# Editing a nanobody against an HTH araC/xylS-type domain

The target is an HTH araC/xylS-type domain-containing protein from Bacteroidota, possibly one domain of it.

Target sequence: MLTIYNQTERISSNFKKLIFQNNFLESPSFFAKKLNISTSHLNDCVNSNTGKSVTYWLQNAMIVEAQRLLYYTDNDVKEIAYNLGFEDHSYFSRLFKKISNETPLSFRRKFRE

Starting nanobody, numbered sequentially rather than by an antibody scheme: QVQLVEYGGGSVQAGGYLRLSCVASGSDFSNYDMGWYRQAPGKERELVASIFPDGDPDYADSVKGRFTISRDNAKNTVYLQMNSLKPEDTAVYYCAAFVFERGMKTYWGQGTQVTVSS

Co-folded model of the target and the binder:
């Protein structure tokens, strides 16, 4: 008999695989649809398995892409935020700092000096 | 779609206090990052305070120690307690929800006026 623990682990693993297939800008509902479950059920599985929300993992993947853009391009912080779908660079900078433990500008400076 | 409605704006004397609240539609509120912005006439909208789902707050320097953001996930509500108000705090205050929808989409409330007189 399939246990809820096994389904939870399988759903969470497949969710992370979908993120790494360049889907990190997609909504939680996109992933839920791909996995044939509700968004609520996806959130429950990912939270239970990883201790972090679906939104956290998507935000984390987005900030890793922001780090890549800071490293490989000369685009300013506002342009990077806009290209990643943020409407507000102040919020982008706060999220970047929460995940990266430093500001976008400090991050770029570290790798350019 | 997320809809946000602000309450609690008004007029107070300098040194006074107000408490703003923002009620959000939707079943996924506990997963949203929430924030308060303000916009004075002729100025850009600025992020005043934000709060992550885990309750971790952040504040603009101009309001640290005076304003407190909090959330009640059971009521789909975010609050801004505004103490020691100054005339410089006069603005329209907007609730914002930051929702992951093909990137980080921002949803805005209609705004509530806060006026602080000398």

None of these binders has been made or tested; structures and binding effects alike are computed predictions.

## 1. K105R

Binder K105, in CDR3, only grazes target G85 and E87. If we swap in K105R, does the binder hold on any differently?

Result: Not really; predicted binding is about the same, and the starting design remains the parent sequence. Arginine just brushes target E87, so exchanging positive side chains probably changes little here.

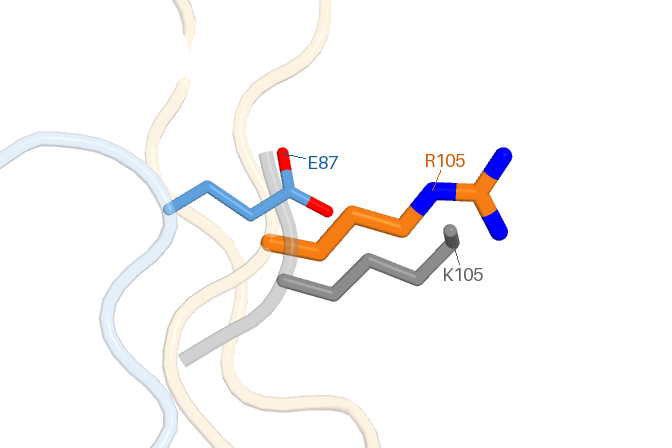
K105R beside target E87, with the old side chain gray, the new one orange and the target blue. Each close-up shows one of several predicted models, with close polar atoms joined by dashes; the text counts only contacts that most of the models share.

## 2. F98V

Binder F98, in CDR3, rests against target Y91. Would F98V tighten or loosen the grip?

Result: Loosen it, by prediction, so F98 stays. Valine still meets target Y91, and binder F52 now does too. A small branched side chain may fit that tyrosine less well than a flat ring.

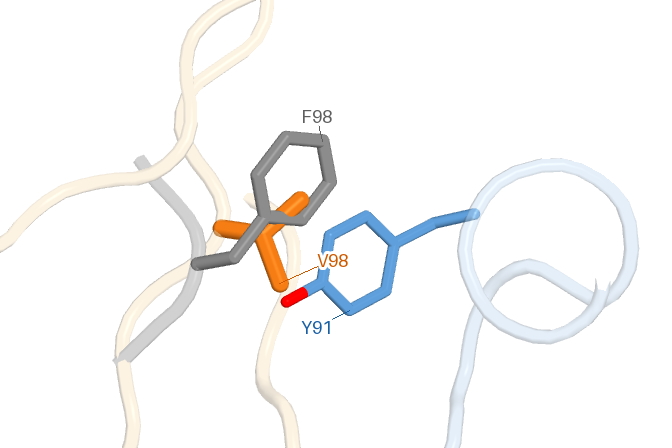
F98V beside target Y91.

## 3. N31Y, D33E and Y59I

In the binder's CDR1, N31 skims target N43, S53 and T55, while D33 hydrogen-bonds to target Q59 and Y91 and lies against the latter. Binder Y59, in CDR2, grazes target R94. Would you keep the N31Y, D33E, Y59I variant or drop it?

Result: Drop it; predicted binding suffers. Binder Y31 reaches target P28, T39 and N43, E33 trades the bond to target Q59 for a salt bridge with R94, and I59 has no lasting contact. Binder Y37 also loses target D88, and binder D54 loses its salt bridge to target K98. These losses may outweigh the gains, but no single edit can be blamed.

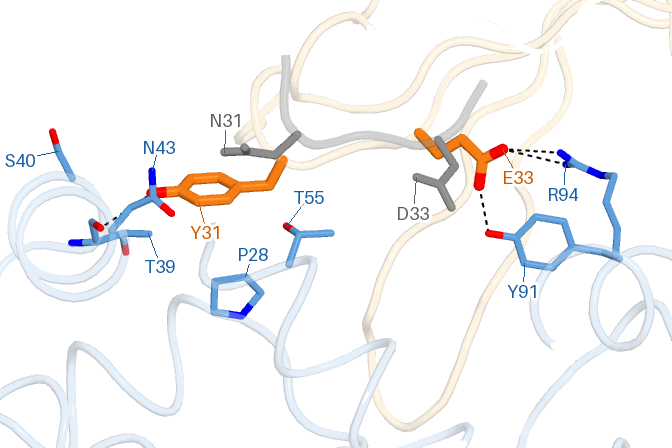
N31Y and D33E with target P28, T39, N43, T55, Y91 and R94.

## 4. D58E

Binder D58, in CDR2, meets target R94 through packing, a backbone hydrogen bond and a salt bridge. In which direction, if any, does D58E move binding?

Result: Neither way, as modelled, and the parent sequence stands. The longer glutamate keeps the packing and backbone bond without the salt bridge, suggesting that this particular charge pair adds little.

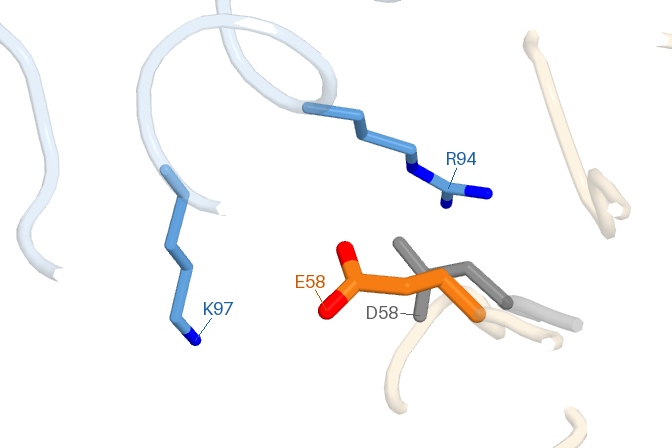
D58E with target R94 and K97.

## 5. F98H

Binder F98 has target Y91 as its packing partner. Would F98H compromise the binder's hold?

Result: Unlikely; the hold is predicted to tighten, and F98H enters the parent sequence. Histidine stays against target Y91, while target E87 gains a backbone hydrogen bond with binder M104 and packing from binder K105. A smaller, more polar ring may suit this spot near target E87 and D88, letting CDR3 settle closer.

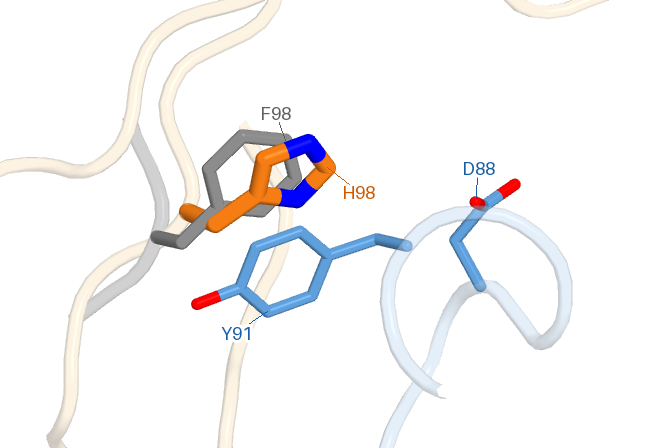
F98H with target D88 and Y91.

## 6. M104S

Binder M104, in CDR3, nestles among target M62, F86 and Y91, and its backbone pairs with target G85 and E87. Does M104S bring stronger binding than the parent sequence?

Result: No, computed binding weakens, so methionine stays. Serine retains the backbone bonds and touches both rings but misses target M62, and binder S50 and F52 lose contacts with target R94. Serine is probably too small and polar for this hydrophobic patch.

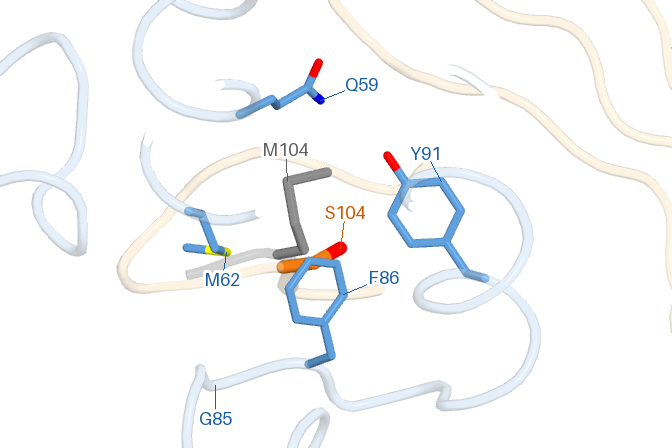
M104S with target Q59, M62, G85, F86 and Y91.

## 7. Y59E

Binder Y59, in CDR2, has no persistent target contact in the parent sequence. If we swap in Y59E, does the binder hold on any differently?

Result: Not really; the prediction is much as before, and tyrosine stays. Glutamate finds no steady partner either, which likely explains the indifference.

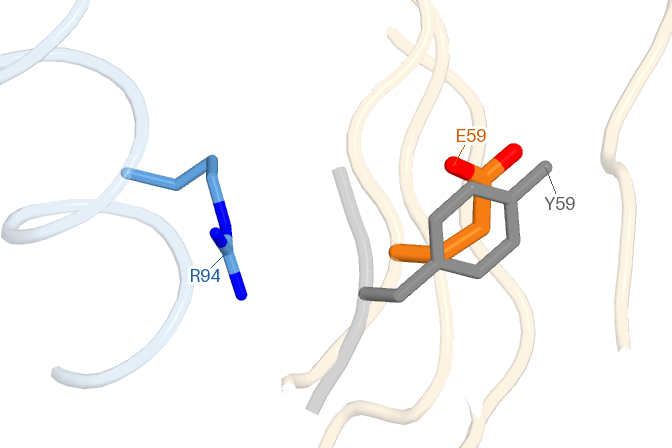
Y59E with target R94.

## 8. H98I

Binder H98 sits against target Y91. Would H98I tighten or loosen the grip?

Result: Loosen it, in the model, so histidine stays. Isoleucine also touches target Y91, so contacts alone do not explain the decline. Taken with valine, it suggests that this position prefers a flat ring to a branched aliphatic side chain.

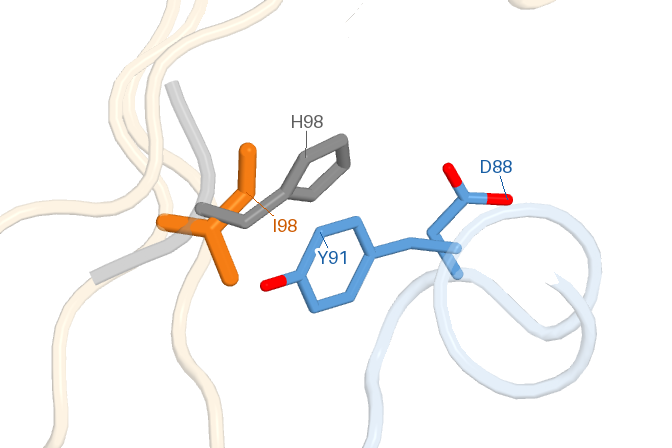
H98I with target D88 and Y91.

## 9. D33N, D54S and D56G

Binder D33 hydrogen-bonds to target Q59 and Y91, while binder D54 and D56, in CDR2, each form a salt bridge with target K98. Would you keep the D33N, D54S, D56G variant or drop it?

Result: Drop it; predicted binding suffers badly. Binder N33 keeps the hydrogen bonds but no longer packs against target Y91. Binder S54 and G56 merely graze the target, and binder L47, S50 and F52 lose contacts too. Removing the acids around target K98 is a plausible cause, though the edits are not separated.

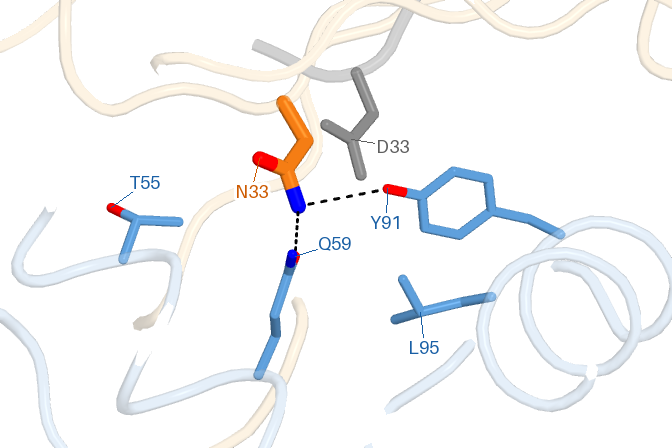
D33N with target T55, Q59, Y91 and L95.

## 10. F100P

Binder F100, in CDR3, leans on target L58, Q59 and M62. In which direction, if any, does F100P move binding?

Result: Upward; predicted binding improves, and F100P joins the parent sequence. Proline lies against target P28 and T55 instead, and binder R102 exchanges its salt bridge to target E26 for a backbone hydrogen bond with target L25. Shedding the bulky phenyl ring may let the loop's backbone sit better against the target.

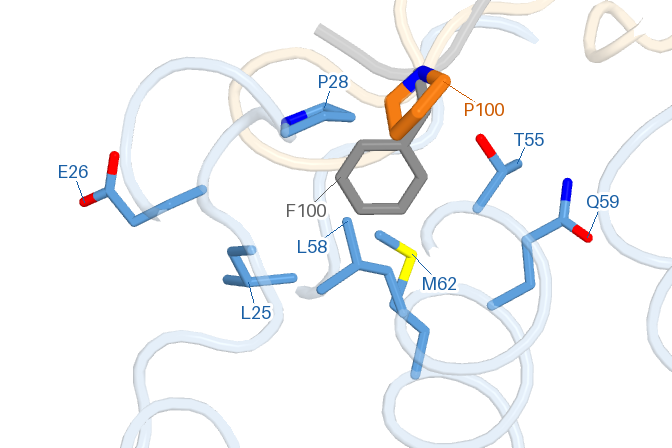
F100P with target L25, E26, P28, T55, L58, Q59 and M62.

## 11. D33E, F52E and G103R

Binder D33 bonds to target Q59 and Y91. Binder F52, in CDR2, covers target R94, L95 and K98, and binder G103, in CDR3, pairs backbones with target L25. Would D33E, F52E and G103R together compromise the hold?

Result: Yes, severely by prediction, and the parent sequence stands. The variant cannot be placed reliably on the target, so its contacts are unknown. Lengthening the acid, replacing an aromatic surface with a charge or crowding a glycine site could each contribute.

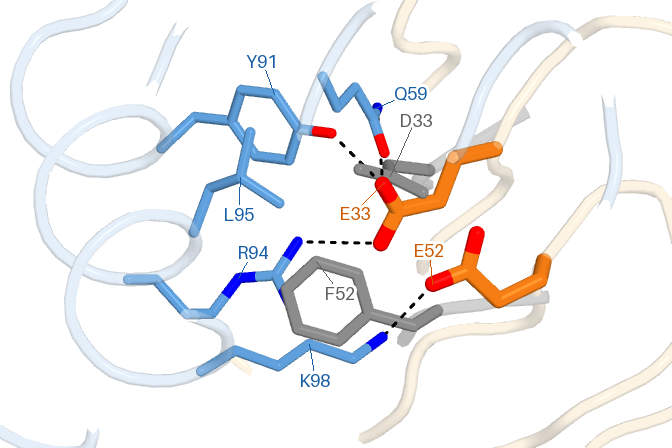
D33E and F52E with target Q59, Y91, R94, L95 and K98.

## 12. N31E, R102G and M104Y

Binder N31 skims target N43, S53 and T55. In CDR3, binder R102 pairs backbones with target L25, and binder M104 lies among target M62, F86 and Y91. Do N31E, R102G and M104Y bring stronger binding than the parent sequence?

Result: No, modelled binding weakens greatly, and none is kept. Binder E31 hydrogen-bonds to target T55, and Y104 keeps methionine's contacts while bonding to target Q59. However, binder G102 loses the bond to target L25, and binder F52 and P100 lose some packing. Glycine may slacken the loop, or tyrosine may be too bulky; this variant cannot tell us which.

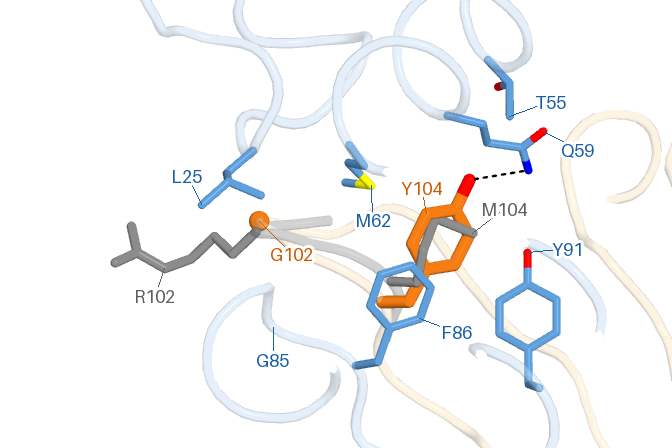
M104Y and R102G with target L25, Q59, M62, F86 and Y91.

## 13. P53F, P100I and R102N

Binder P53, in CDR2, has no lasting target contact. Binder P100 touches target P28 and T55, and binder R102 pairs backbones with target L25. If we swap in P53F, P100I and R102N, does the binder hold on any differently?

Result: Yes, it is predicted to hold on better, and all three edits enter the parent sequence. Binder F53 spreads over target T55, Y56 and Q59, I100 reaches target L58 and M62, and N102 preserves the backbone bond. Binder N31 gains a hydrogen bond to target T55, while binder D58 loses its packing against target R94. Added hydrophobic contact probably helps, but the credit belongs to the set.

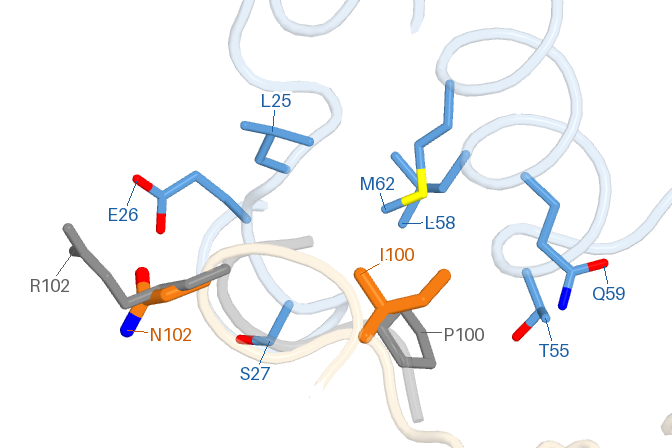
P100I and R102N with target L25, E26, T55, L58, Q59 and M62.

## 14. N31H

Binder N31, in CDR1, now hydrogen-bonds to target T55. Would N31H tighten or loosen the grip?

Result: Likely neither, by prediction, so asparagine stays. Histidine only brushes target N43 and T55, which suggests that the lost hydrogen bond is worth little.

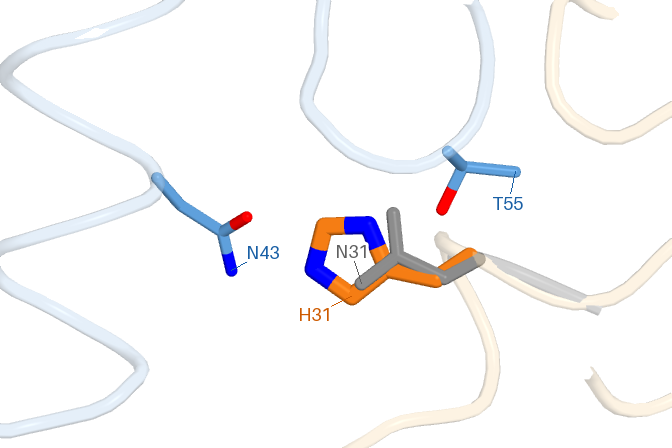
N31H with target N43 and T55.

## 15. F53Y

Binder F53, in CDR2, lies across target T55, Y56 and Q59. Would you keep the F53Y variant or drop it?

Result: Either way; predicted binding hardly shifts, and phenylalanine is retained. Tyrosine covers the same residues and hydrogen-bonds to target S53, while binder D58 regains its packing against target R94. The shared ring seems to matter more than the hydroxyl.

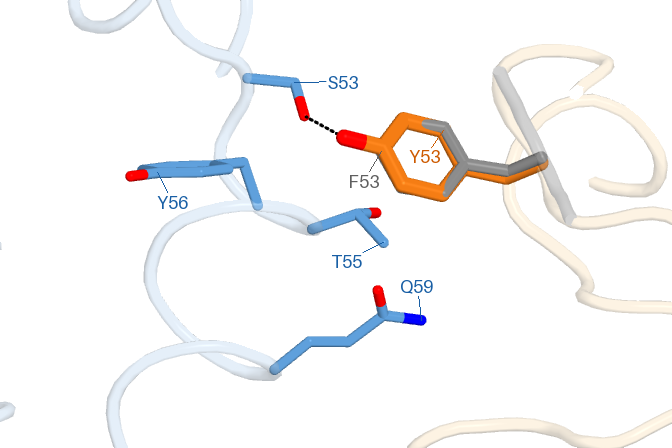
F53Y with target S53, T55, Y56 and Q59.

## 16. K105R

In this parent sequence, binder K105 both rests against target E87 and forms a salt bridge with it. In which direction, if any, does K105R move binding?

Result: There is no clear predicted change, and lysine stays. Arginine keeps the packing without the salt bridge, so that charge pair probably contributes little.

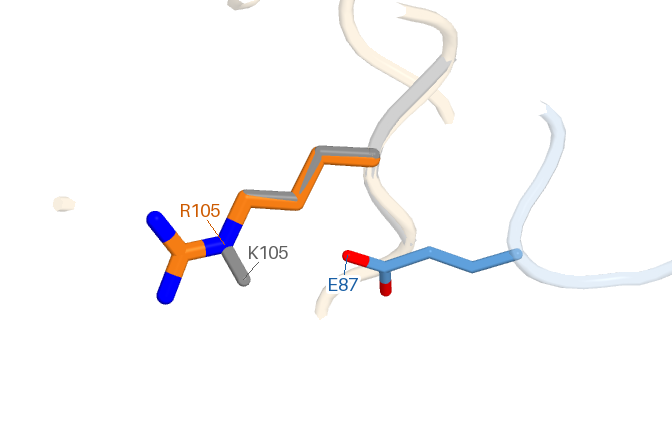
K105R beside target E87.

## What this target wants from a binder

The best design carries P53F, F98H, F100I (by way of proline) and R102N. It is predicted to bind far better than the starting design, and its interface is modelled with confidence.

Final sequence: QVQLVEYGGGSVQAGGYLRLSCVASGSDFSNYDMGWYRQAPGKERELVASIFFDGDPDYADSVKGRFTISRDNAKNTVYLQMNSLKPEDTAVYYCAAHVIENGMKTYWGQGTQVTVSS

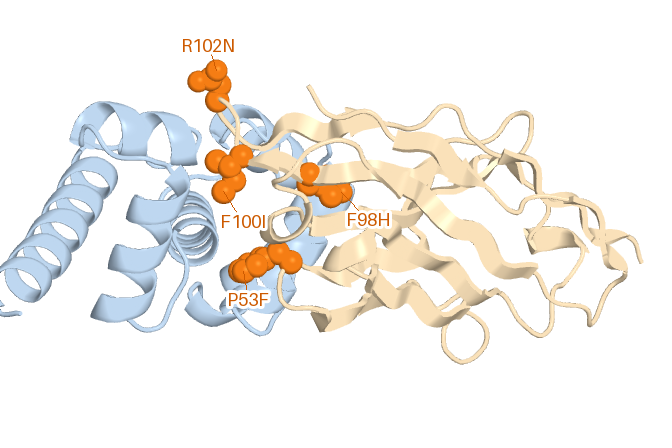
The whole final complex, with the target pale blue, the binder pale orange and the side chains that differ from the start as orange spheres.

In the binder's CDR3, the predictions favor a flat ring at 98 against target Y91, with histidine ahead of phenylalanine. They favor methionine at 104, among target M62, F86 and Y91. At binder position 100, something smaller than phenylalanine appears to suit: proline helps alone, and isoleucine belongs to a successful set. The loop also pairs its backbone with target L25, G85 and E87, and those bonds seem worth preserving.

In CDR1 and CDR2, the favored design has aspartate at 33 facing target Q59 and Y91, aromatic rings at 52 and 53 against the target's helices, and acids at 54 and 56 beside target K98. Support for these comes mostly from combined edits, so each is less certain. Binder positions 31, 58, 59 and 105 tolerate the single edits tried.

The predictions argue against valine or isoleucine at binder position 98 and serine at 104. They argue most strongly against combinations that strip the acids at 33, 54 and 56, put charges at 52 and 103, or pair glycine at 102 with tyrosine at 104.